# Substitutions in a minibinder against a Gemella ERF family protein

The target is an ERF family protein from an unclassified Gemella, or possibly one domain of it: MKKLQKARVLLQEKQLKKSGLNPFQKFKYFELQDFLPRVNEIFESLDLYSHFDLYKEVAKLTIKDNETDEKVQFTSPIQKLEGAKMQDIGATITYAKRYLYMNALEIAENDIIDAKNQEERKARQALKDANTAKDKEEIIKNINDNVDPVQVTKWLKANGYETLNDVSGEVLATLWKNYLENLKQKKN

The starting design is a 65-residue minibinder: SEEDAREIRELERDLAGYDALLPRLQRASKNGTLSDGDFFTSVGNTAIAMAQARERISILEIRMQ

Predicted structure:
Amino acid sequence: MKKLQKARVLLQEKQLKKSGLNPFQKFKYFELQDFLPRVNEIFESLDLYSHFDLYKEVAKLTIKDNETDEKVQFTSPIQKLEGAKMQDIGATITYAKRYLYMNALEIAENDIIDAKNQEERKARQALKDANTAKDKEEIIKNINDNVDPVQVTKWLKANGYETLNDVSGEVLATLWKNYLENLKQKKN
Amino acid sequence: SEEDAREIRELERDLAGYDALLPRLQRASKNGTLSDGDFFTSVGNTAIAMAQARERISILEIRMQ
């Protein structure tokens, strides 16, 4: 979409200031209020419309050209929000909305503190990526090969699971790591 | 918020406690005080609690960003 590229260029001409502060890591980041007013002004001038939608496991940003009805969509996975408090739902919406707008308009956060916190976020994401179907499948096989099926079924039922596939890869990895180490010690 | 920051600190203490519990469960299993079935269940429940605490920390950190 040609107008989106124009919007990116116009926004880059503005000097955006970060207003967000993470009190634990003492780094600054962009809040929605830092760029959305400028984005909205630019979209109005180009006759673009955008809206953010939150679905069960996906957040979506749609940018529409009001003259042609052409649309572009940006999506991000989100955590399931079932049982979450309203503050947690609001935080998830704000993060996903900020991420999608920043991605769609190519707003960069660029300093040494941001790089350090990206490494920490990558480490957390790598732990979540242990939930990939292949990694889970291998861990589940190791559990089934080495743990009494009666105990596995009992534990699953007590925690509201039907199968090991229902358990997150993070939980499975933690369980297997600590259980396997104990099996090795007992055999010695 | 200050409430969120406090909750994160409490969750980090909980995680440290769970990490300290795992070696104790392993010793109890090794010395026969804890059956193999009870060991599996205890480690599994601890793993769930750790994952829930990490997920909550992530949510709170997002809200504070």
């Amino acid at each position: 979409m040609k107008k989106l590229q124009k919007a990116r260029v116009l926004l880059q001409e503005k000097q955006l200031k970060k207003s967000g502060l993470n009190p634990f890591q003492k780094f600054k980041y962009f809040e929605l209020q830092d760029f959305l007013p400028r984005v909205n002004e630019i979209f109005e001038s180009l006759d673009l419309y955008s809206h953010f939608d939150l679905y069960k496991e996906v957040a979506k940003l749609t940018i529409k050209d009001n003259e042609t009805d052409e649309k572009v969509q940006f999506t991000s996975p989100i955590q399931k929000l079932e049982g979450a408090k309203m503050q947690d739902i609001g935080a998830t919406i704000t993060y996903a909305k900020r991420y999608l707008y920043m991605n769609a308009l190519e707003i960069a956060e660029n300093d040494i503190i941001d790089a350090k916190n990206q490494e920490e976020r990558k480490a957390r994401q790598a732990l979540k990526d242990a939930n990939t179907a292949k990694d889970k499948e291998e861990i589940i096989k190791n559990i089934n090969d080495n743990v009494d099926p009666v105990q596995v079924t009992k534990w699953l039922k007590a925690n509201g699971y039907e199968t090991l596939n229902d358990v997150s890869g993070e939980v499975l990895a933690t369980l297997w790591k600590n259980y396997l180490e104990n099996l090795k010690q007992k055999k010695n | 918020s200050e409430e969120d920051a406090r909750e994160i600190r409490e969750l980090e203490r909980d995680l440290a406690g769970y990490d300290a519990l795992l070696p104790r469960l392993q010793r109890a299993s090794k010395n026969g005080t804890l059956s193999d079935g009870d060991f599996f269940t205890s480690v599994g429940n601890t793993a769930i609690a750790m994952a829930q605490a990490r997920e909550r920390i992530s949510i709170l950190e997002i809200r504070m960003q």

All structures and binding outcomes here are computed rather than measured.

## The site

The binder has two helices. On helix 2, Phe40 sits among target Val147, Gln151, Val152, Trp155, Leu175 and Tyr179. Binder Phe39, Thr41, Val43, Ala47 and Ile48 extend this largely hydrophobic packing, and Asn45 hydrogen-bonds to target Trp155 and Asn159. Salt bridges flank the patch, joining binder Asp36 to target Lys186 and binder Arg54 to target Glu170. From helix 1, Leu22 and Gln26 reach target Asn178, and Ser29 reaches target Asn182.

Each candidate is built on the running best, initially the starting design.

## Ala5Ile and Ser58Gly

Neither binder Ala5, on helix 1, nor Ser58, on helix 2, touches the target consistently. With both substitutions introduced, predicted affinity holds steady. The binder shifts, but the new residues also find no lasting partner. The starting design stays.

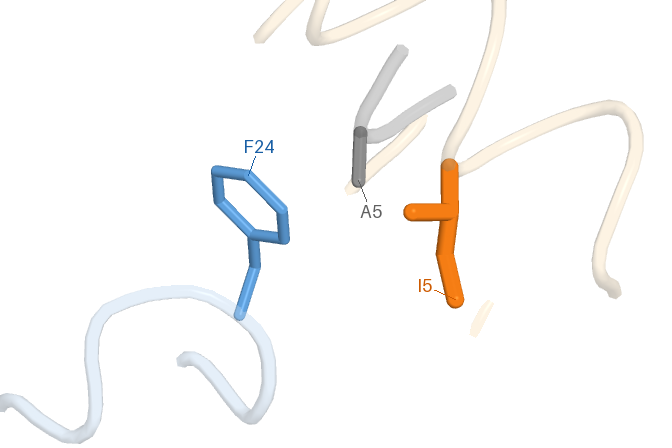
Ala5Ile near target Phe24, with the old side chain gray, the new one orange and target residues blue. These views use one predicted model apiece and draw its polar contacts as dashes; only those that persist from model to model count as bonds in the text.

## Gly44Arg

Binder Gly44, on helix 2, grazes target Trp155 and Leu175. With Gly44Arg, the modelled complex seems far more loosely bound. No reliable pose emerges, so the new contacts are unknown. Glycine probably lets the helix lie close against the target, leaving no room for arginine, and it is retained.

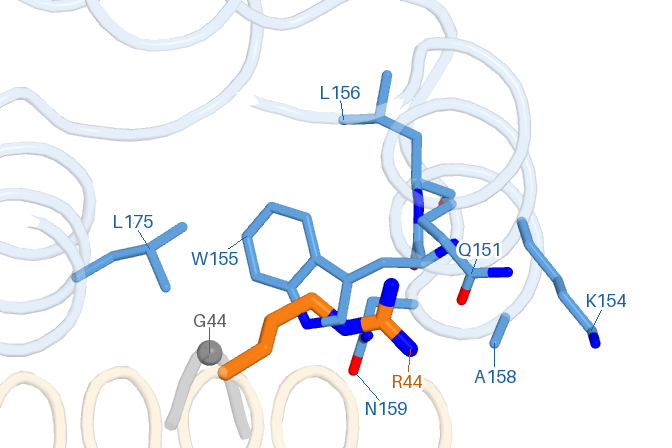
Gly44Arg laid onto the earlier pose, among target residues including Trp155, Asn159 and Leu175.

## Ala5Phe and Phe40Ser

Binder Ala5 has no regular partner, while Phe40 fills the pocket around target Trp155, Leu175 and Tyr179. The pair yields a binder predicted to grip less firmly than the running best.

Phe5 now rests against target Leu21 and Pro23, and binder Gln26 gains a hydrogen bond to target Asn182. Ser40, however, holds only target Tyr179, through packing and a backbone hydrogen bond. Emptying the pocket plausibly outweighs the gains, though the two effects are not separated. Neither substitution is kept.

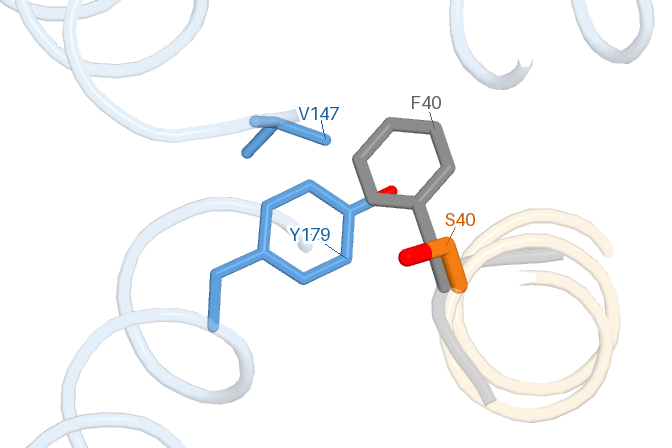
Phe40Ser beside target Val147 and Tyr179, with the old binder laid onto the new pose.

## Gln26His and Ser29Gln

On helix 1, Gln26 hydrogen-bonds to the backbone of target Asn178, and Ser29 to target Asn182. The predicted binding outlook for this pair is likely negative. Both new residues hydrogen-bond to target Asn182, and His26 also to target Gln185. Losing the backbone bond may matter, but the contacts do not clearly explain the decline. The candidate is dropped.

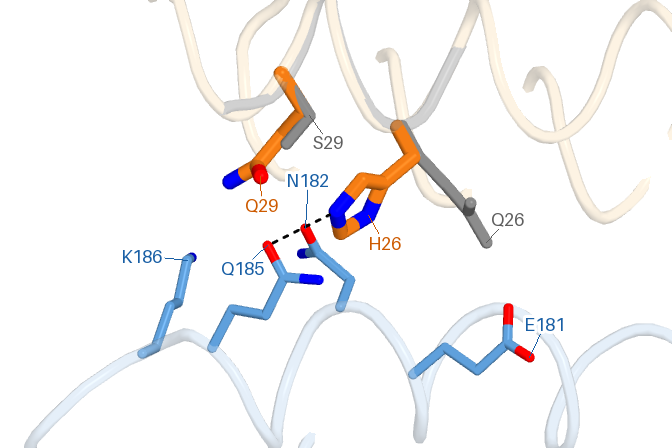
Gln26His and Ser29Gln with target Glu181, Asn182, Gln185 and Lys186.

## Arg54Tyr

Binder Arg54, on helix 2, forms the salt bridge with target Glu170. In the computed complex, the Arg54Tyr variant binds more favorably than the running best.

Tyr54 only brushes Glu170, but the binder resettles: its Gln26 gains packing against target Glu181 and Asn182, and its Phe39 against target Asn178. An exposed salt bridge often contributes little because water competes for both charges, so a better overall fit may repay its loss. This candidate becomes the running best.

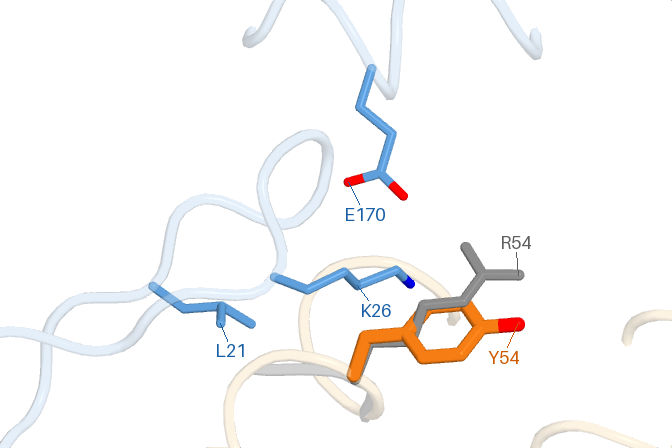
Arg54Tyr with target Leu21, Lys26 and Glu170.

## Glu2Asp

Binder Glu2, at the start of helix 1, makes no persistent contact. The Glu2Asp variant keeps its predicted affinity. Asp2 preserves the charge and also stays off the target, which likely explains the tie. The running best is unchanged.

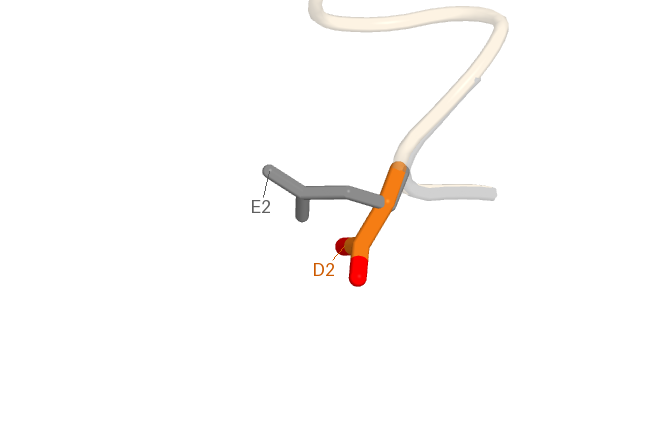
Glu2Asp, with no target residue close enough to draw.

## Gly37Leu and Ala51Tyr

On helix 2, Gly37 lightly touches target Gln151, and Ala51 skims target Glu170 and Val171. With both substitutions introduced, predicted affinity falls sharply.

The larger side chains press on those same residues, but the pose moves and binder Phe40 loses a contact with target Ile143. Bulk at either position may prop the helix away from the pocket. Both substitutions are discarded.

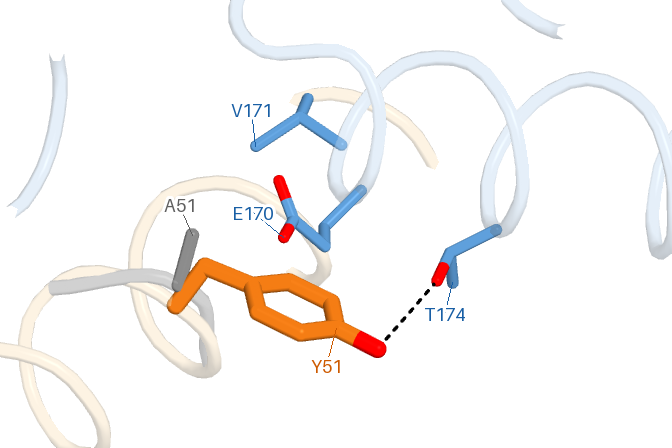
Ala51Tyr with target Glu170, Val171 and Thr174.

## Arg63Lys

Binder Arg63, near the end of helix 2, has no stable partner on the target. With Arg63Lys, the modelled complex seems just as tightly bound. Lys63 is likewise positive and unengaged, so the interface probably changes little. It is not carried forward.

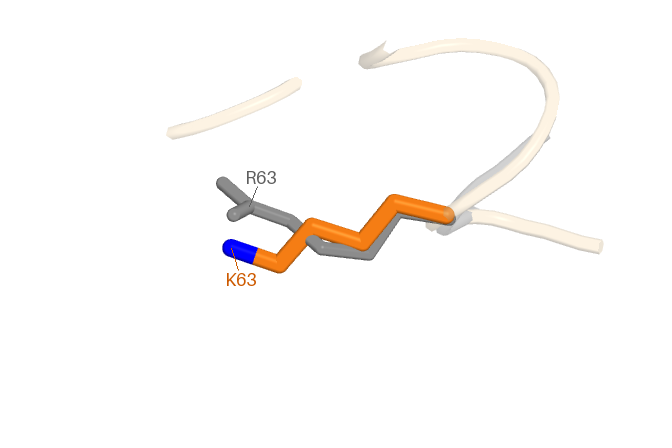
Arg63Lys, with no target residue within drawing range.

## Phe39Trp and Asn45Gln

On helix 2, Phe39 lies against target Asn178, Tyr179 and Asn182, while Asn45 hydrogen-bonds to target Trp155 and Asn159. The pair yields a binder expected to grip far less firmly than the running best.

The candidate cannot be placed with confidence and is set aside. Both substitutions keep similar chemistry but add size, suggesting that at least one position needs a close fit.

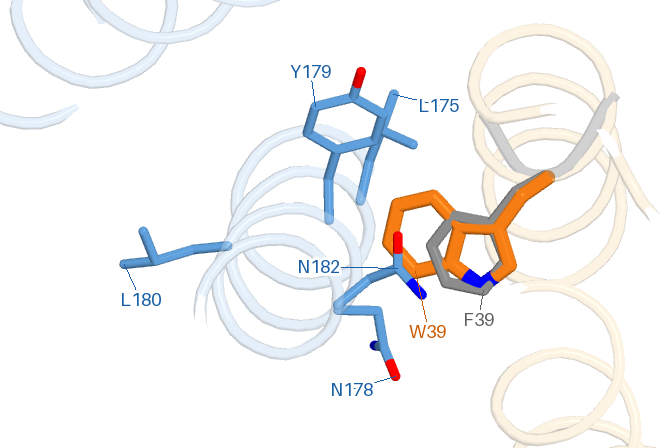
Phe39Trp laid onto the earlier pose, near target residues including Asn178, Tyr179 and Asn182.

## Asp36Gly and Ile62Val

Binder Asp36, early in helix 2, pairs with target Lys186, while Ile62 lies outside the interface. The predicted binding outlook is likely negative, by a large margin.

Neither new residue holds the target. The salt bridge disappears, along with binder Ser29's hydrogen bond to target Lys186 and binder Gln26's packing against target Glu181. Asp36Gly is the likelier cause, since it removes a charge and may loosen the helix, but it is not tested alone. Neither is kept.

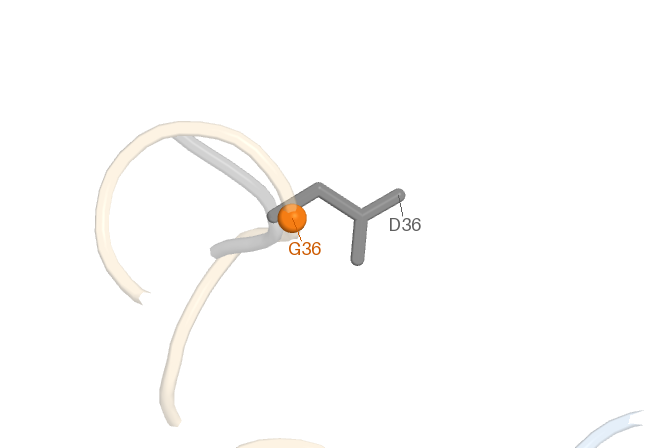
Asp36Gly, with no target residue near enough to show.

## Thr41Asp and Val43Ala

On helix 2, Thr41 leans on target Trp155, and Val43 on target Leu175 and Asn178. In the computed complex, this variant binds more favorably than the running best.

Asp41 still meets Trp155, while Ala43 only grazes valine's former partners. Binder Gly37 gains a backbone hydrogen bond to target Gln151, binder Phe40 packs against that same residue, and binder Lys30 bonds to the backbone of target Asn188. Binder Gln26 loses its hold on target Asn178, Glu181 and Asn182. The smaller alanine may let helix 2 settle better, although either substitution could be responsible. Both are carried forward.

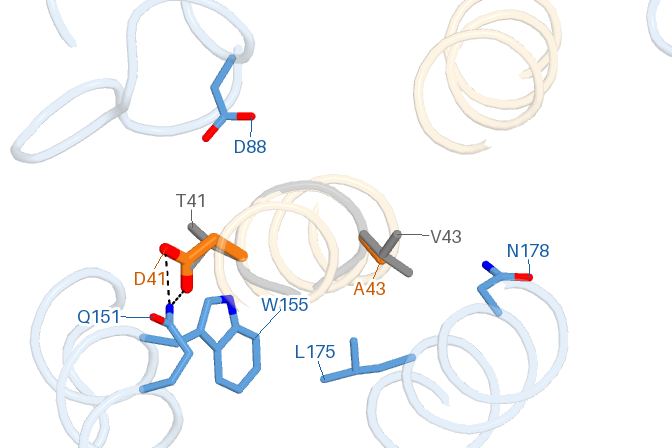
Thr41Asp and Val43Ala with target Asp88, Gln151, Trp155, Leu175 and Asn178.

## Pro23Glu and Gln26Met

On helix 1, Pro23 has no lasting contact, and Gln26 now makes only a backbone hydrogen bond to target Gln185. The variant gains predicted affinity.

Met26 keeps that bond and packs against target Asn178 and Glu181, while Glu23 stays free. Binder Ala47 and Ala51 gain packing with target Leu175 and Glu170, respectively, though binder Lys30 releases target Asn188. Flexible, nonpolar methionine may suit the carbon portions of its polar neighbors, and removing proline may steady the helix. The pair joins the running best, with the credit unresolved.

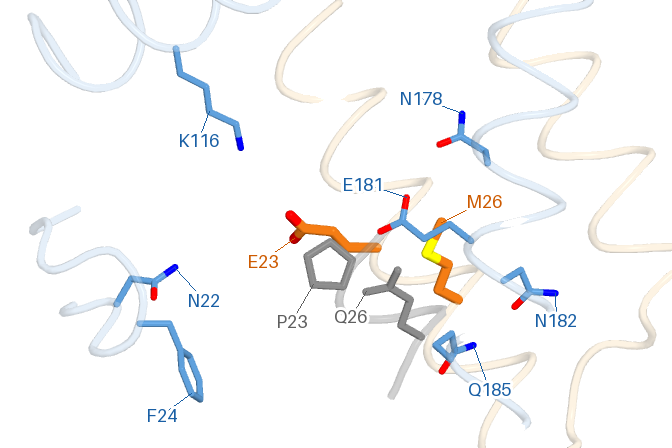
Pro23Glu and Gln26Met among target residues including Asn178, Glu181 and Gln185.

## Arg13Pro and Ala16Asn

On helix 1, Arg13 rests on target Asn103 and Glu106, and Ala16 skims target Tyr95, Tyr99 and Asn117. With both substitutions introduced, predicted affinity falls. Both positions lose their contacts, although binder Met26 adds packing with target Asn182 and Gln185. Proline lacks the backbone NH that helical hydrogen bonding needs and may distort this stretch, but its effect is not isolated. The candidate is dropped.

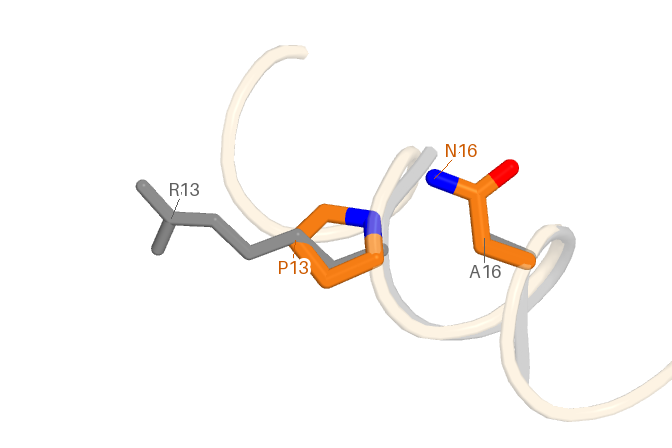
Arg13Pro and Ala16Asn, with no target residue close enough to draw.

## Arg6Tyr

Binder Arg6, on helix 1, touches target Glu106 but sits near the like charge of target Arg8. With Arg6Tyr, the modelled complex seems just as tightly bound. Tyr6 makes no consistent contact, so lost packing and relieved repulsion may cancel. Arg6 stays.

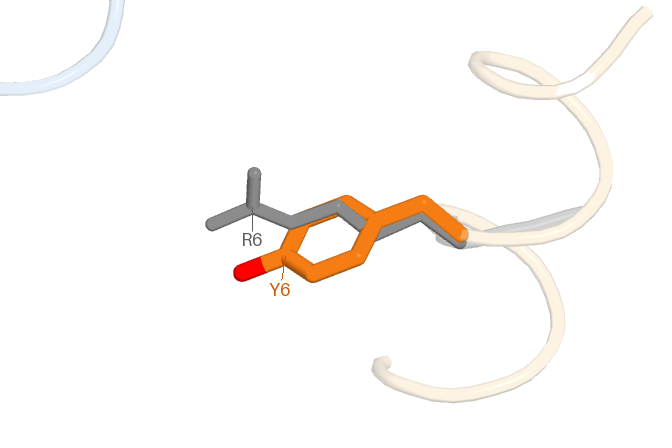
Arg6Tyr, with no target residue within drawing range.

## Arg9His

Binder Arg9, on helix 1, just reaches target Glu106. Arg9His yields a binder predicted to grip as firmly as the running best. His9 loses that marginal contact, which probably contributes little. The substitution is not adopted.

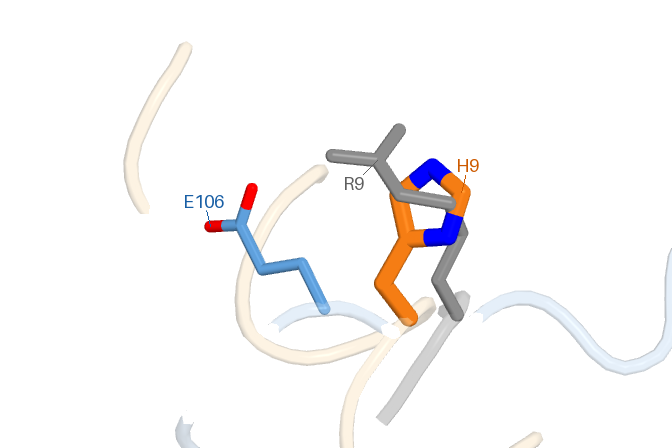
Arg9His with target Glu106.

## The overall best design

The best design carries Pro23Glu, Gln26Met, Thr41Asp, Val43Ala and Arg54Tyr, and is predicted to bind far better than the start, with a confidently modelled interface.

Its sequence is: SEEDAREIRELERDLAGYDALLERLMRASKNGTLSDGDFFDSAGNTAIAMAQAYERISILEIRMQ

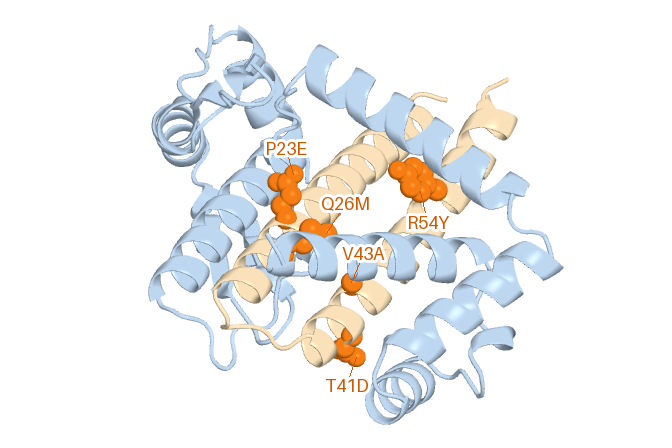
The final complex, with the target pale blue, the binder pale orange and side chains that differ from the start as orange spheres.

## What this target wants from a binder

The predictions favor a close-fitting helix 2, with aromatic Phe40 in the pocket around target Trp155, Leu175 and Tyr179, flanked by hydrophobic binder Phe39 and Ile48. Binder Asn45 supplies a short hydrogen-bonding amide, and Asp36 a negative charge for target Lys186. Small residues suit binder positions 37, 43, 44, 47 and 51, although only 44 is tested alone and 47 is never varied.

Around this core, the favored design has binder Asp41 in a salt bridge with target Lys80, and binder Tyr54 against target Arg121 and Arg124, hydrogen-bonding to the latter. Helix 1 contributes nonpolar Met26 against target Asn178 and Glu181, and Arg13 against target Asn103 and Glu106.

The predictions argue against arginine at binder position 44. Paired substitutions also caution against shrinking Phe40, enlarging its neighbors along the contact face, removing Asp36 or putting proline into helix 1. The substitutions tried near the binder's ends offer no predicted gain.